Fitting an antibody to a Longimicrobium TIGR03067 protein

A run of glycines offers an antibody no side chains to grip, so it must be recognized through its backbone. The site considered here, on a TIGR03067 domain-containing protein from Longimicrobium, set such a loop beside strands and a helix bearing both hydrophobic and acidic residues. The binder, an antibody Fv, thus faced exposed peptide groups, nonpolar surface and negative charge at once.

Target sequence: MPDRASAMLRALAGNWRLDPARPELEAVFGDVALTITPGGEVLYAMRDGSAAVELHAVVVIENGRAWMDAGGGEMSPLVLTDDGFLLMDEGEAQAAFVRAR

Starting antibody: VH: DVQLVESGGGLVQPGGSRKLSCAASGFTFSRYAMHWVRQAPEKGLEWVAYIRTLGDEKYYADTVKGRFTISRDNPKNTLFLQMTSLRSEDTAMYYCARLYIDLSRLIVAMDVWGAGTTVTVSS VL: DIQLTQSPASLAVSLGQRVTISCRASESLSEVLKLLFQWYQQKPGQPPKLLIYAASNLYSGVPARFSGSGSGTDFSLNIHPVEEDDIAMYFCQQGSSNPATFGGGTKLEIK

Co-folded model of the target and the binder:
């Protein structure tokens, strides 16, 4: 069923890592990565070398906008920019991700 | 004010059943994953169960698996714990608690708890 | 699953003294797992309240006389100076959703 929500999920799907050109982001968010499935399942991985802890979240699409909902109250707005960055707002901070291999 | 209020406790015989409720107010209930945590008399806290915001993912402590069911009714802002095959060791104060997450401050914790409801299992 | 062992089980101190409450994890926590390590305070007749998150960060509204520290298997909650309002049970906790594991608790009393 092709609709705007499905198209948005397909566009968000993939493996994402913090933008390495912005090393200050790791000071705020830690060493984090996102895996988003076409169905909207999210694995938010907090990493320390080879060790990781994953938070399970979902993508929520409402009124043409996307959020990551980790179930902790505030949903995190997600924006995919034209130049391929995934932006995630968290409070007054913003994470910027690039696609990982 | 953010508030959680448990109800449905009381005295029950071993092998019996009881359904606890947790009424939420002052916040958007459907945005929060929820926990049940219990505390036996003069004892520490024991995590019981977890439910995700849509009820699509549930986890249980080994001590209650197969006997307890967590559920939620988001339109009614209510969390439930259906307890069956109750044992004396299930006697406790039962708390509901919400999960709070702020990824930019690295907070992942139970920030708001109810006052609890007591379940007493005795013959 | 990670198990948490608190010590002491109870203690009584004079007002103004320093208190150290210990929590030992059954296996060494990486810096990532330490992010999911919390302390809770439960005053008599009240539900628990969040005190410390990510092992060392004070939650909103918590007085600066509380502090948390630790790494690996050994974590501590410090209270200095102890005030009468600090009479409570204190619990360490690790995890977020599957599982969320608590320590056995430490009861603090004032002499």

Every structure and every effect on binding described here came from computation, not experiment. HC and LC mark the antibody's heavy and light chains, each numbered sequentially, and residues without either label belong to the target.

In the starting model, HC R31, HC A33 and HC I101 formed backbone hydrogen bonds with target G73, G71 and G72, respectively. HC L103 and HC S104, in the CDR-H3 loop, lay among target F29, Y44 and E90, while CDR-L1 covered the stretch from target M46 to V53. This design was the first running best.

Trial 1 made the replacement HC L99→I in CDR-H3, where leucine grazed target G71, G72 and G73. For this variant, the predicted binding affinity declined. Isoleucine still brushed G71 and G72, and HC S104 gained contact with target A93, but HC L103 lost its packing and hydrogen bond with target E90. Branching next to the backbone may have shifted the rest of the loop.

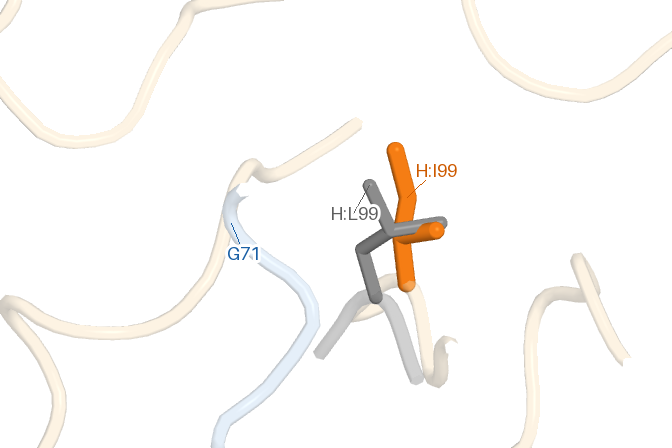
HC L99→I beside target G71, with the old side chain gray, the new one orange and the target blue, as in all the close-ups. Dashes in these pictures mark polar contacts in a single prediction; the text counts only contacts that most of the models share.

Trial 2 combined HC Y32→M + HC L103→M. The tyrosine, in CDR-H1, rested on target G72 and G73, and the leucine on target Y44 and E90. The variant was expected to bind far less tightly than the running best. It could not be placed reliably on the target, so its contacts were unknown and neither methionine could be singled out.

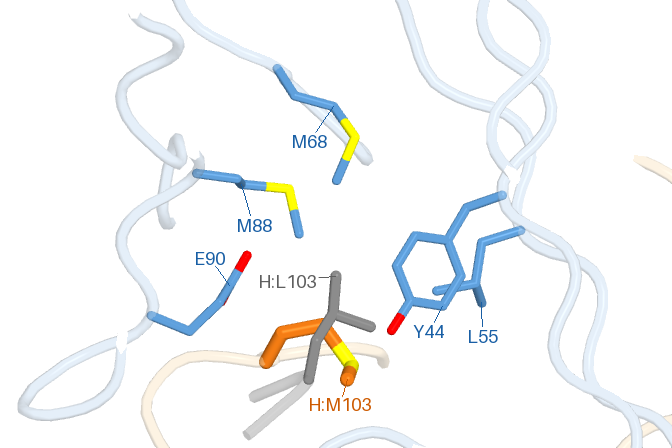
HC L103→M among target Y44, L55, M68, M88 and E90.

Trial 3 tested HC Y100→L + HC I101→L in CDR-H3. The tyrosine only skimmed target G72, whereas the isoleucine packed against A70 and G72 and bonded to the G72 backbone. Modelled engagement of the target waned. HC L100 made no lasting contact, and HC L101 kept only A70. The lost hydrogen bond was a plausible cause, since side chains influence where a backbone lies.

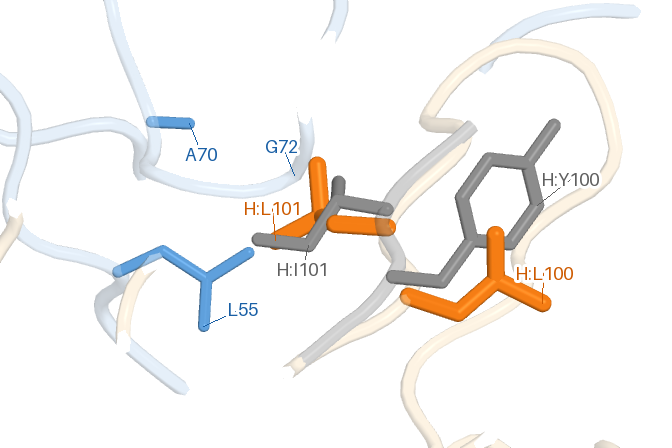
HC Y100→L + HC I101→L near target L55, A70 and G72.

Trial 4 introduced HC Y32→Q + HC L99→F. Both original residues faced the target's glycine loop, the tyrosine closely and the leucine lightly. The computed affinity fell steeply, and no dependable model of the complex emerged. Losing a flat ring from the glycines or crowding a new one beside them could each have been responsible.

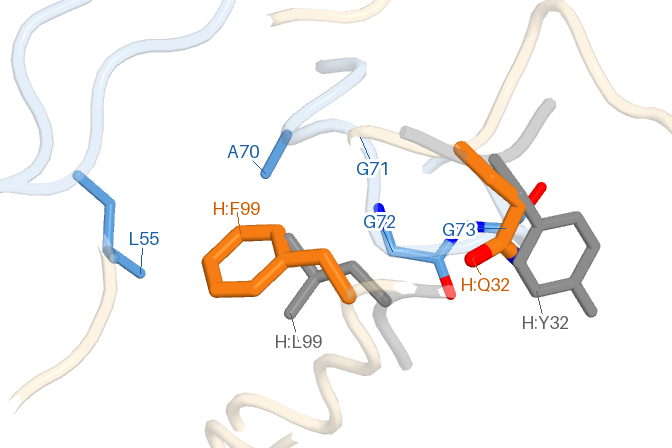
HC Y32→Q + HC L99→F with target L55 and the loop from A70 to G73.

Trial 5 paired HC R31→N + LC V32→F. The arginine lay against target G73 and M75, and the valine nestled among target M46, R47, D48, A52 and V53. The variant was predicted to bind much more weakly than the running best. Asparagine preserved the backbone bond to G73 but lost M75, while phenylalanine kept only D48 and reached to target G30. The ring was probably too large for the valine's niche, although its effect was not isolated.

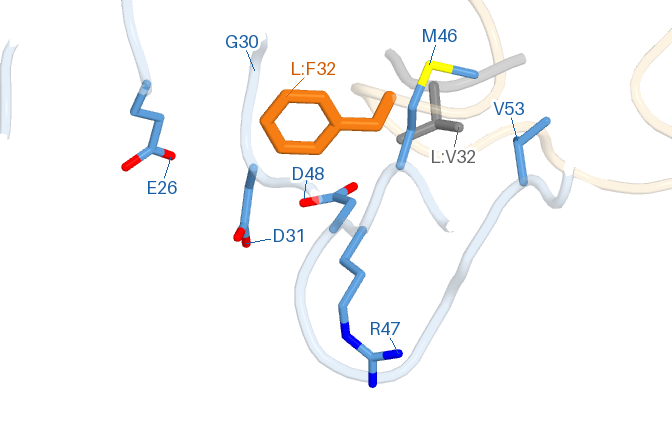
LC V32→F with target G30, M46, R47, D48 and V53.

Trial 6 altered CDR-H2 with HC T53→N + HC Y59→K. The threonine touched target G71, and the tyrosine had no consistent partner on the target. Predicted engagement intensified, and the variant became the running best. Asparagine retained G71 and added a hydrogen bond to target D69, while lysine made no steady contact. Elsewhere, HC R52 bonded to the backbone of target H56, and HC L106 settled against target F29. An amide is a good donor to a carboxylate, which suggested a reason for the gain, but the two replacements were not tested apart.

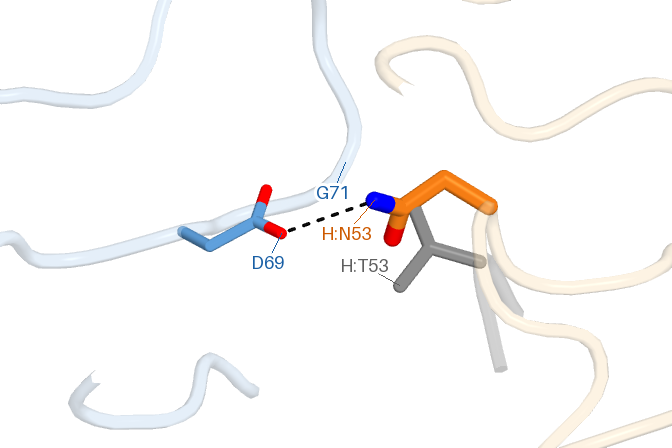
HC T53→N beside target D69 and G71.

Trial 7 made HC L103→T, replacing the leucine that lay against target Y44 and E90 and bonded to E90 through its backbone. The modelled affinity declined. Threonine held only Y44, and neighbouring HC S104 lost its packing against target F29 and E90, although LC S30 gained target D48. A shorter side chain, branched at its β-carbon, probably seated this part of CDR-H3 less well.

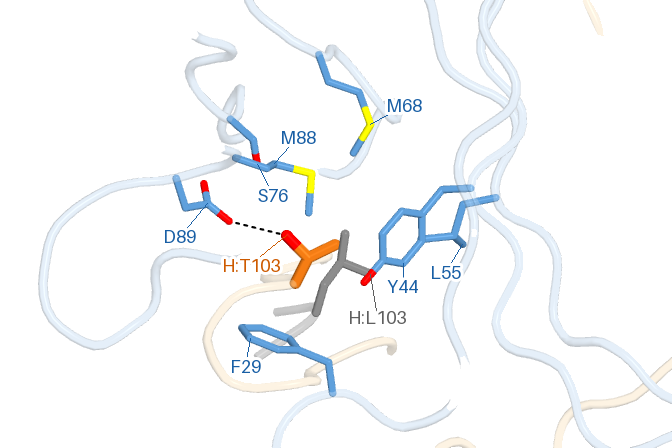
HC L103→T among target F29, Y44, L55, M68 and M88.

Trial 8 tested HC R52→L, at the CDR-H2 arginine that bonded to the backbone of target H56. The variant was expected to bind less tightly than the running best. Leucine merely brushed target A70. Its side chain cannot donate a hydrogen bond, which likely explained the loss.

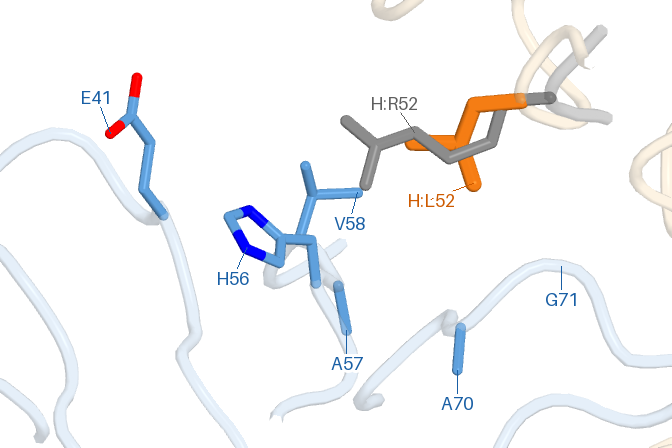
HC R52→L near target H56, A57, V58 and A70.

Trial 9 introduced LC L35→M in CDR-L1, where leucine lightly touched target M46. Computed engagement persisted essentially unchanged, and the running best kept its leucine. Methionine made the same glancing contact, while HC L106 slipped from target F29. This position apparently tolerated another flexible, nonpolar side chain of similar size.

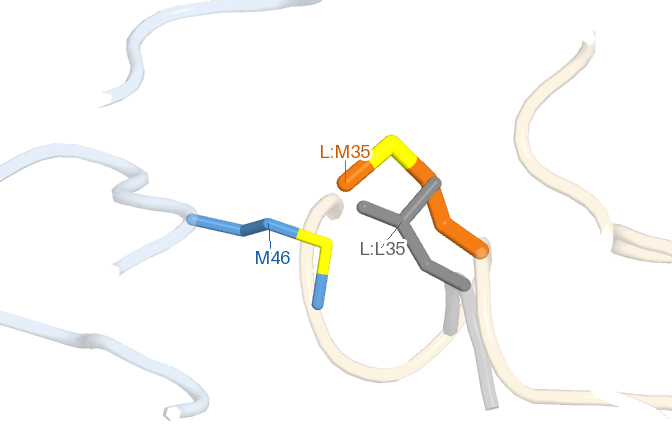
LC L35→M beside target M46.

Trial 10 combined HC Y100→D + HC L103→A, changing the tyrosine that skimmed target G72 and the leucine against target Y44 and E90. The predicted affinity dropped sharply, and the antibody's position on the target became uncertain. Alanine may have left a gap, and aspartate brought negative charge toward an already acidic site, but their effects could not be separated.

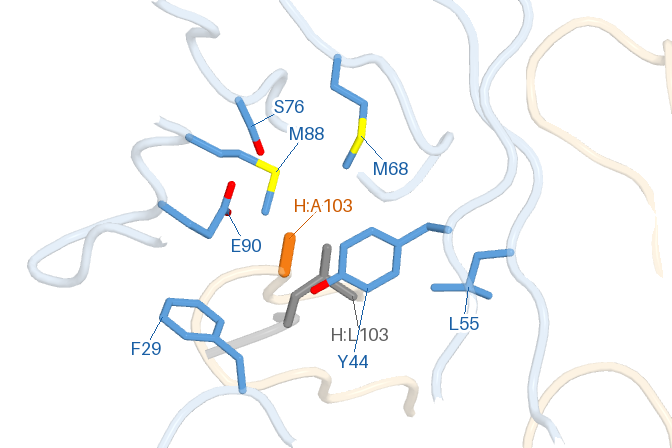
HC L103→A among target F29, Y44, L55, M88 and E90.

Trial 11 made HC N53→R + LC S30→T. The asparagine bonded to target D69 and touched G71, while the serine grazed target D48 and A51. The variant was predicted to bind far less tightly than the running best. No trustworthy arrangement of the complex was found. Arginine might seem a natural partner for D69, but it may have been too long for the space, and a cost from the threonine could not be excluded.

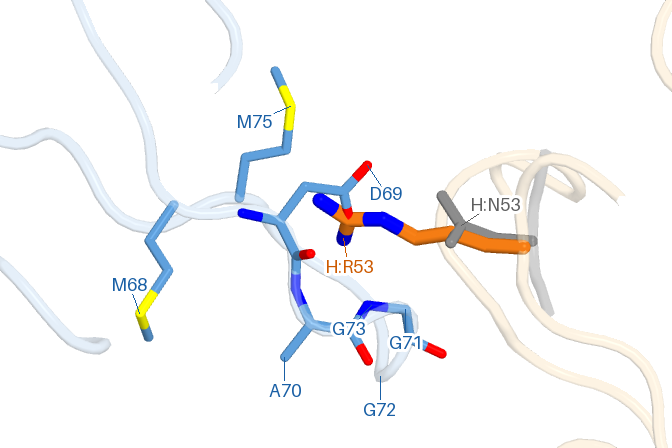
HC N53→R near target D69, G71 and M75, with the variant laid onto the earlier design's pose.

Trial 12 paired HC L103→I + LC L35→F, replacing one leucine against target Y44 and E90 and another at the edge of target M46. Modelled engagement waned greatly. Isoleucine kept both packing partners and added target L55, but the backbone bond to E90 disappeared, and phenylalanine found no stable contact. HC S104 and HC L106 also left target F29, and LC E31 stopped packing against target D48. Either replacement may have unsettled the loops around it.

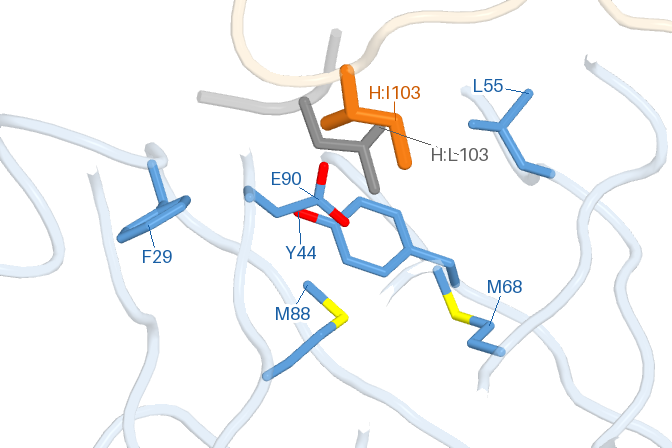
HC L103→I among target F29, Y44, L55 and E90.

Trial 13 altered CDR-H1 with HC R31→G + HC Y32→T. In the running best, the arginine held target G73 and formed a salt bridge with E74, and the tyrosine covered G72 and G73. The computed affinity declined. Glycine retained only the backbone bond to G73, and threonine scarcely reached G71 and G73. At target D48, LC V32 gained a backbone hydrogen bond as LC E31 lost its packing. The smaller side chains probably left the glycine loop too poorly covered.

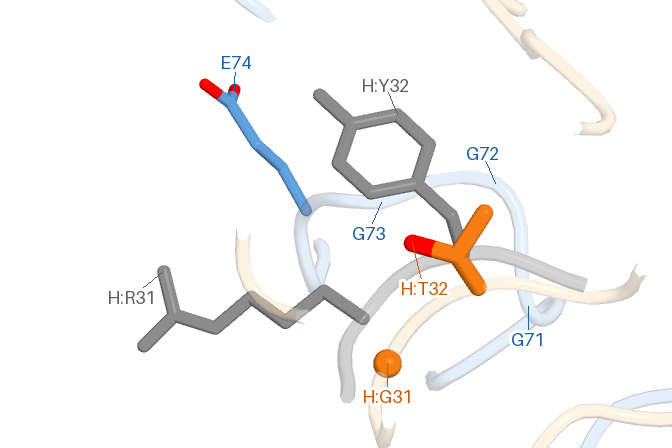
HC R31→G + HC Y32→T along target G71, G72, G73 and E74.

Trial 14 tested LC E27→D + LC E31→S in CDR-L1. The first glutamate had no regular contact with the target, while the second lay against target D48 and bonded to it through the backbone. The variant was expected to bind more tightly than the running best, and both replacements were carried forward. LC S31 still packed against D48, though without that bond, LC D27 remained unengaged, and HC E57 gained a hydrogen bond to target H56. Removing a carboxylate beside D48 plausibly relieved repulsion, although the gain belonged to the pair.

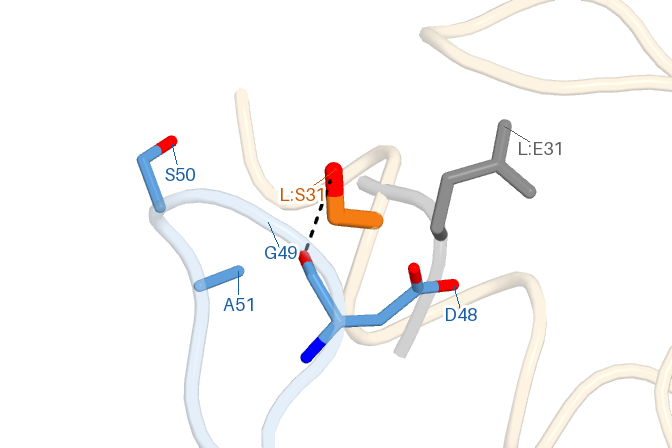
LC E31→S beside target D48, G49, S50 and A51.

Trial 15 made HC L103→V, at the leucine resting on target Y44 and E90. Predicted engagement weakened markedly. Valine nevertheless kept both partners and the backbone bond to E90. Like threonine, it is short and β-branched and may have filled the space poorly, but the contacts did not explain why its penalty was larger.

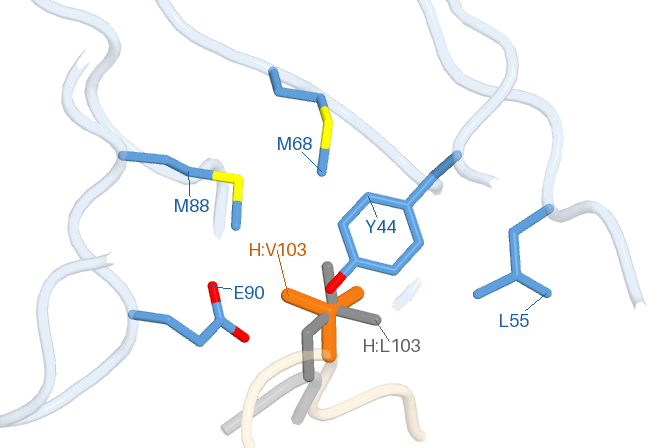
HC L103→V among target Y44, L55, M68, M88 and E90.

Trial 16 introduced LC S30→G, at a CDR-L1 serine that had no persistent target contact in the running best. The modelled affinity improved, and the glycine was kept. It only grazed target D48 and A51, too little to account clearly for the gain. Glycine permits backbone angles that other residues resist, and may have let the loop settle more comfortably.

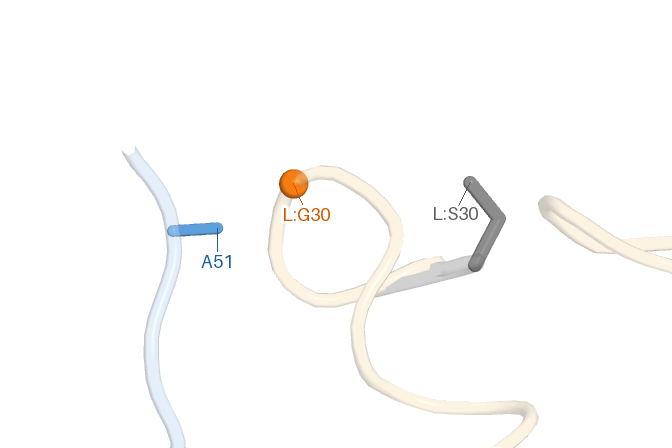
LC S30→G near target A51, with the old binder laid onto the new pose.

Trial 17 combined HC L103→T + HC L106→F in CDR-H3. The first leucine met target Y44 and E90, and the second met target F29. The variant was predicted to bind much less tightly than the running best. Threonine kept Y44 and the backbone bond to E90 but no longer packed against E90. Phenylalanine touched both F29 and G30, while LC L35 lost target M46. Threonine had already been unfavorable alone, and the larger ring evidently did not compensate.

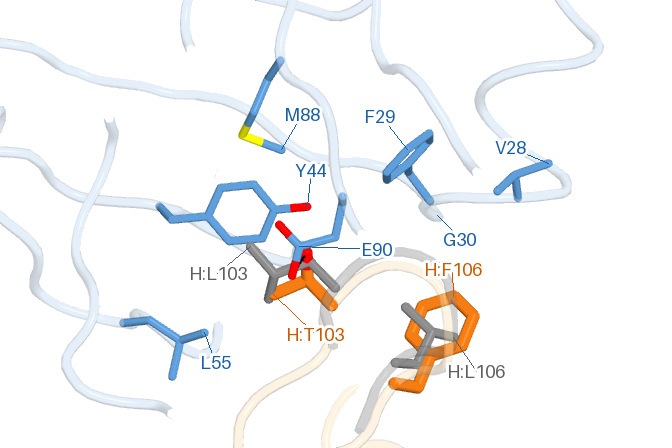
HC L103→T + HC L106→F with target F29, G30, Y44 and E90.

The best design overall came from trial 16 and carried HC T53→N + HC Y59→K + LC E27→D + LC S30→G + LC E31→S. It was predicted to bind far more tightly than the starting antibody, and its interface was modelled with confidence.

Final antibody: VH: DVQLVESGGGLVQPGGSRKLSCAASGFTFSRYAMHWVRQAPEKGLEWVAYIRNLGDEKKYADTVKGRFTISRDNPKNTLFLQMTSLRSEDTAMYYCARLYIDLSRLIVAMDVWGAGTTVTVSS VL: DIQLTQSPASLAVSLGQRVTISCRASDSLGSVLKLLFQWYQQKPGQPPKLLIYAASNLYSGVPARFSGSGSGTDFSLNIHPVEEDDIAMYFCQQGSSNPATFGGGTKLEIK

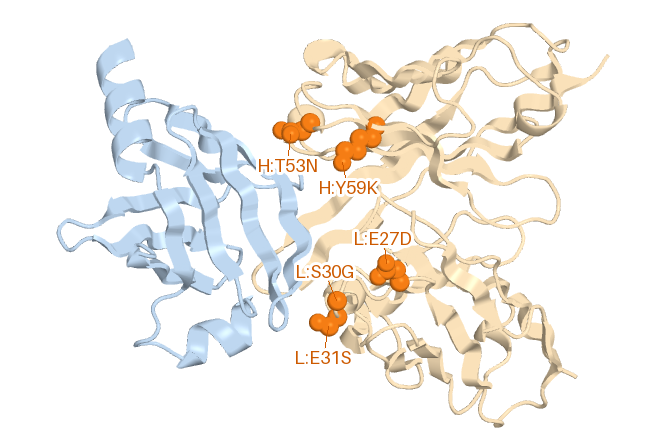
The final complex, with the target pale blue, the antibody pale orange and the side chains that differ from the start as orange spheres.

At the target's glycine loop, the predictions favored backbone hydrogen bonds from HC R31, HC A33 and HC I101, with the ring of HC Y32 lying over the glycines and leucine retained at HC 99. Nearby they favored side-chain donors: HC R52 for the backbone of target H56, and the compact HC N53 for target D69. Against target Y44 and E90 they preferred leucine at HC 103, with HC S104 and HC L106 meeting target F29. Every variant that replaced HC L103 fared worse, although only threonine and valine were tested alone.

Around target D48, the predictions favored small, uncharged residues at LC 30 and LC 31. In the final model, LC S31 hydrogen-bonded to that aspartate and LC K34 formed a salt bridge with it, while the aliphatic LC V32, LC L35 and LC L36 covered the surface around target M46 and V53. Judged partly from paired replacements, the features to avoid were an acidic side chain beside target D48, aromatic bulk at LC 32 or LC 35, arginine at HC 53, loss of the donor at HC 52 or the ring at HC 32, and short or β-branched residues at HC 103.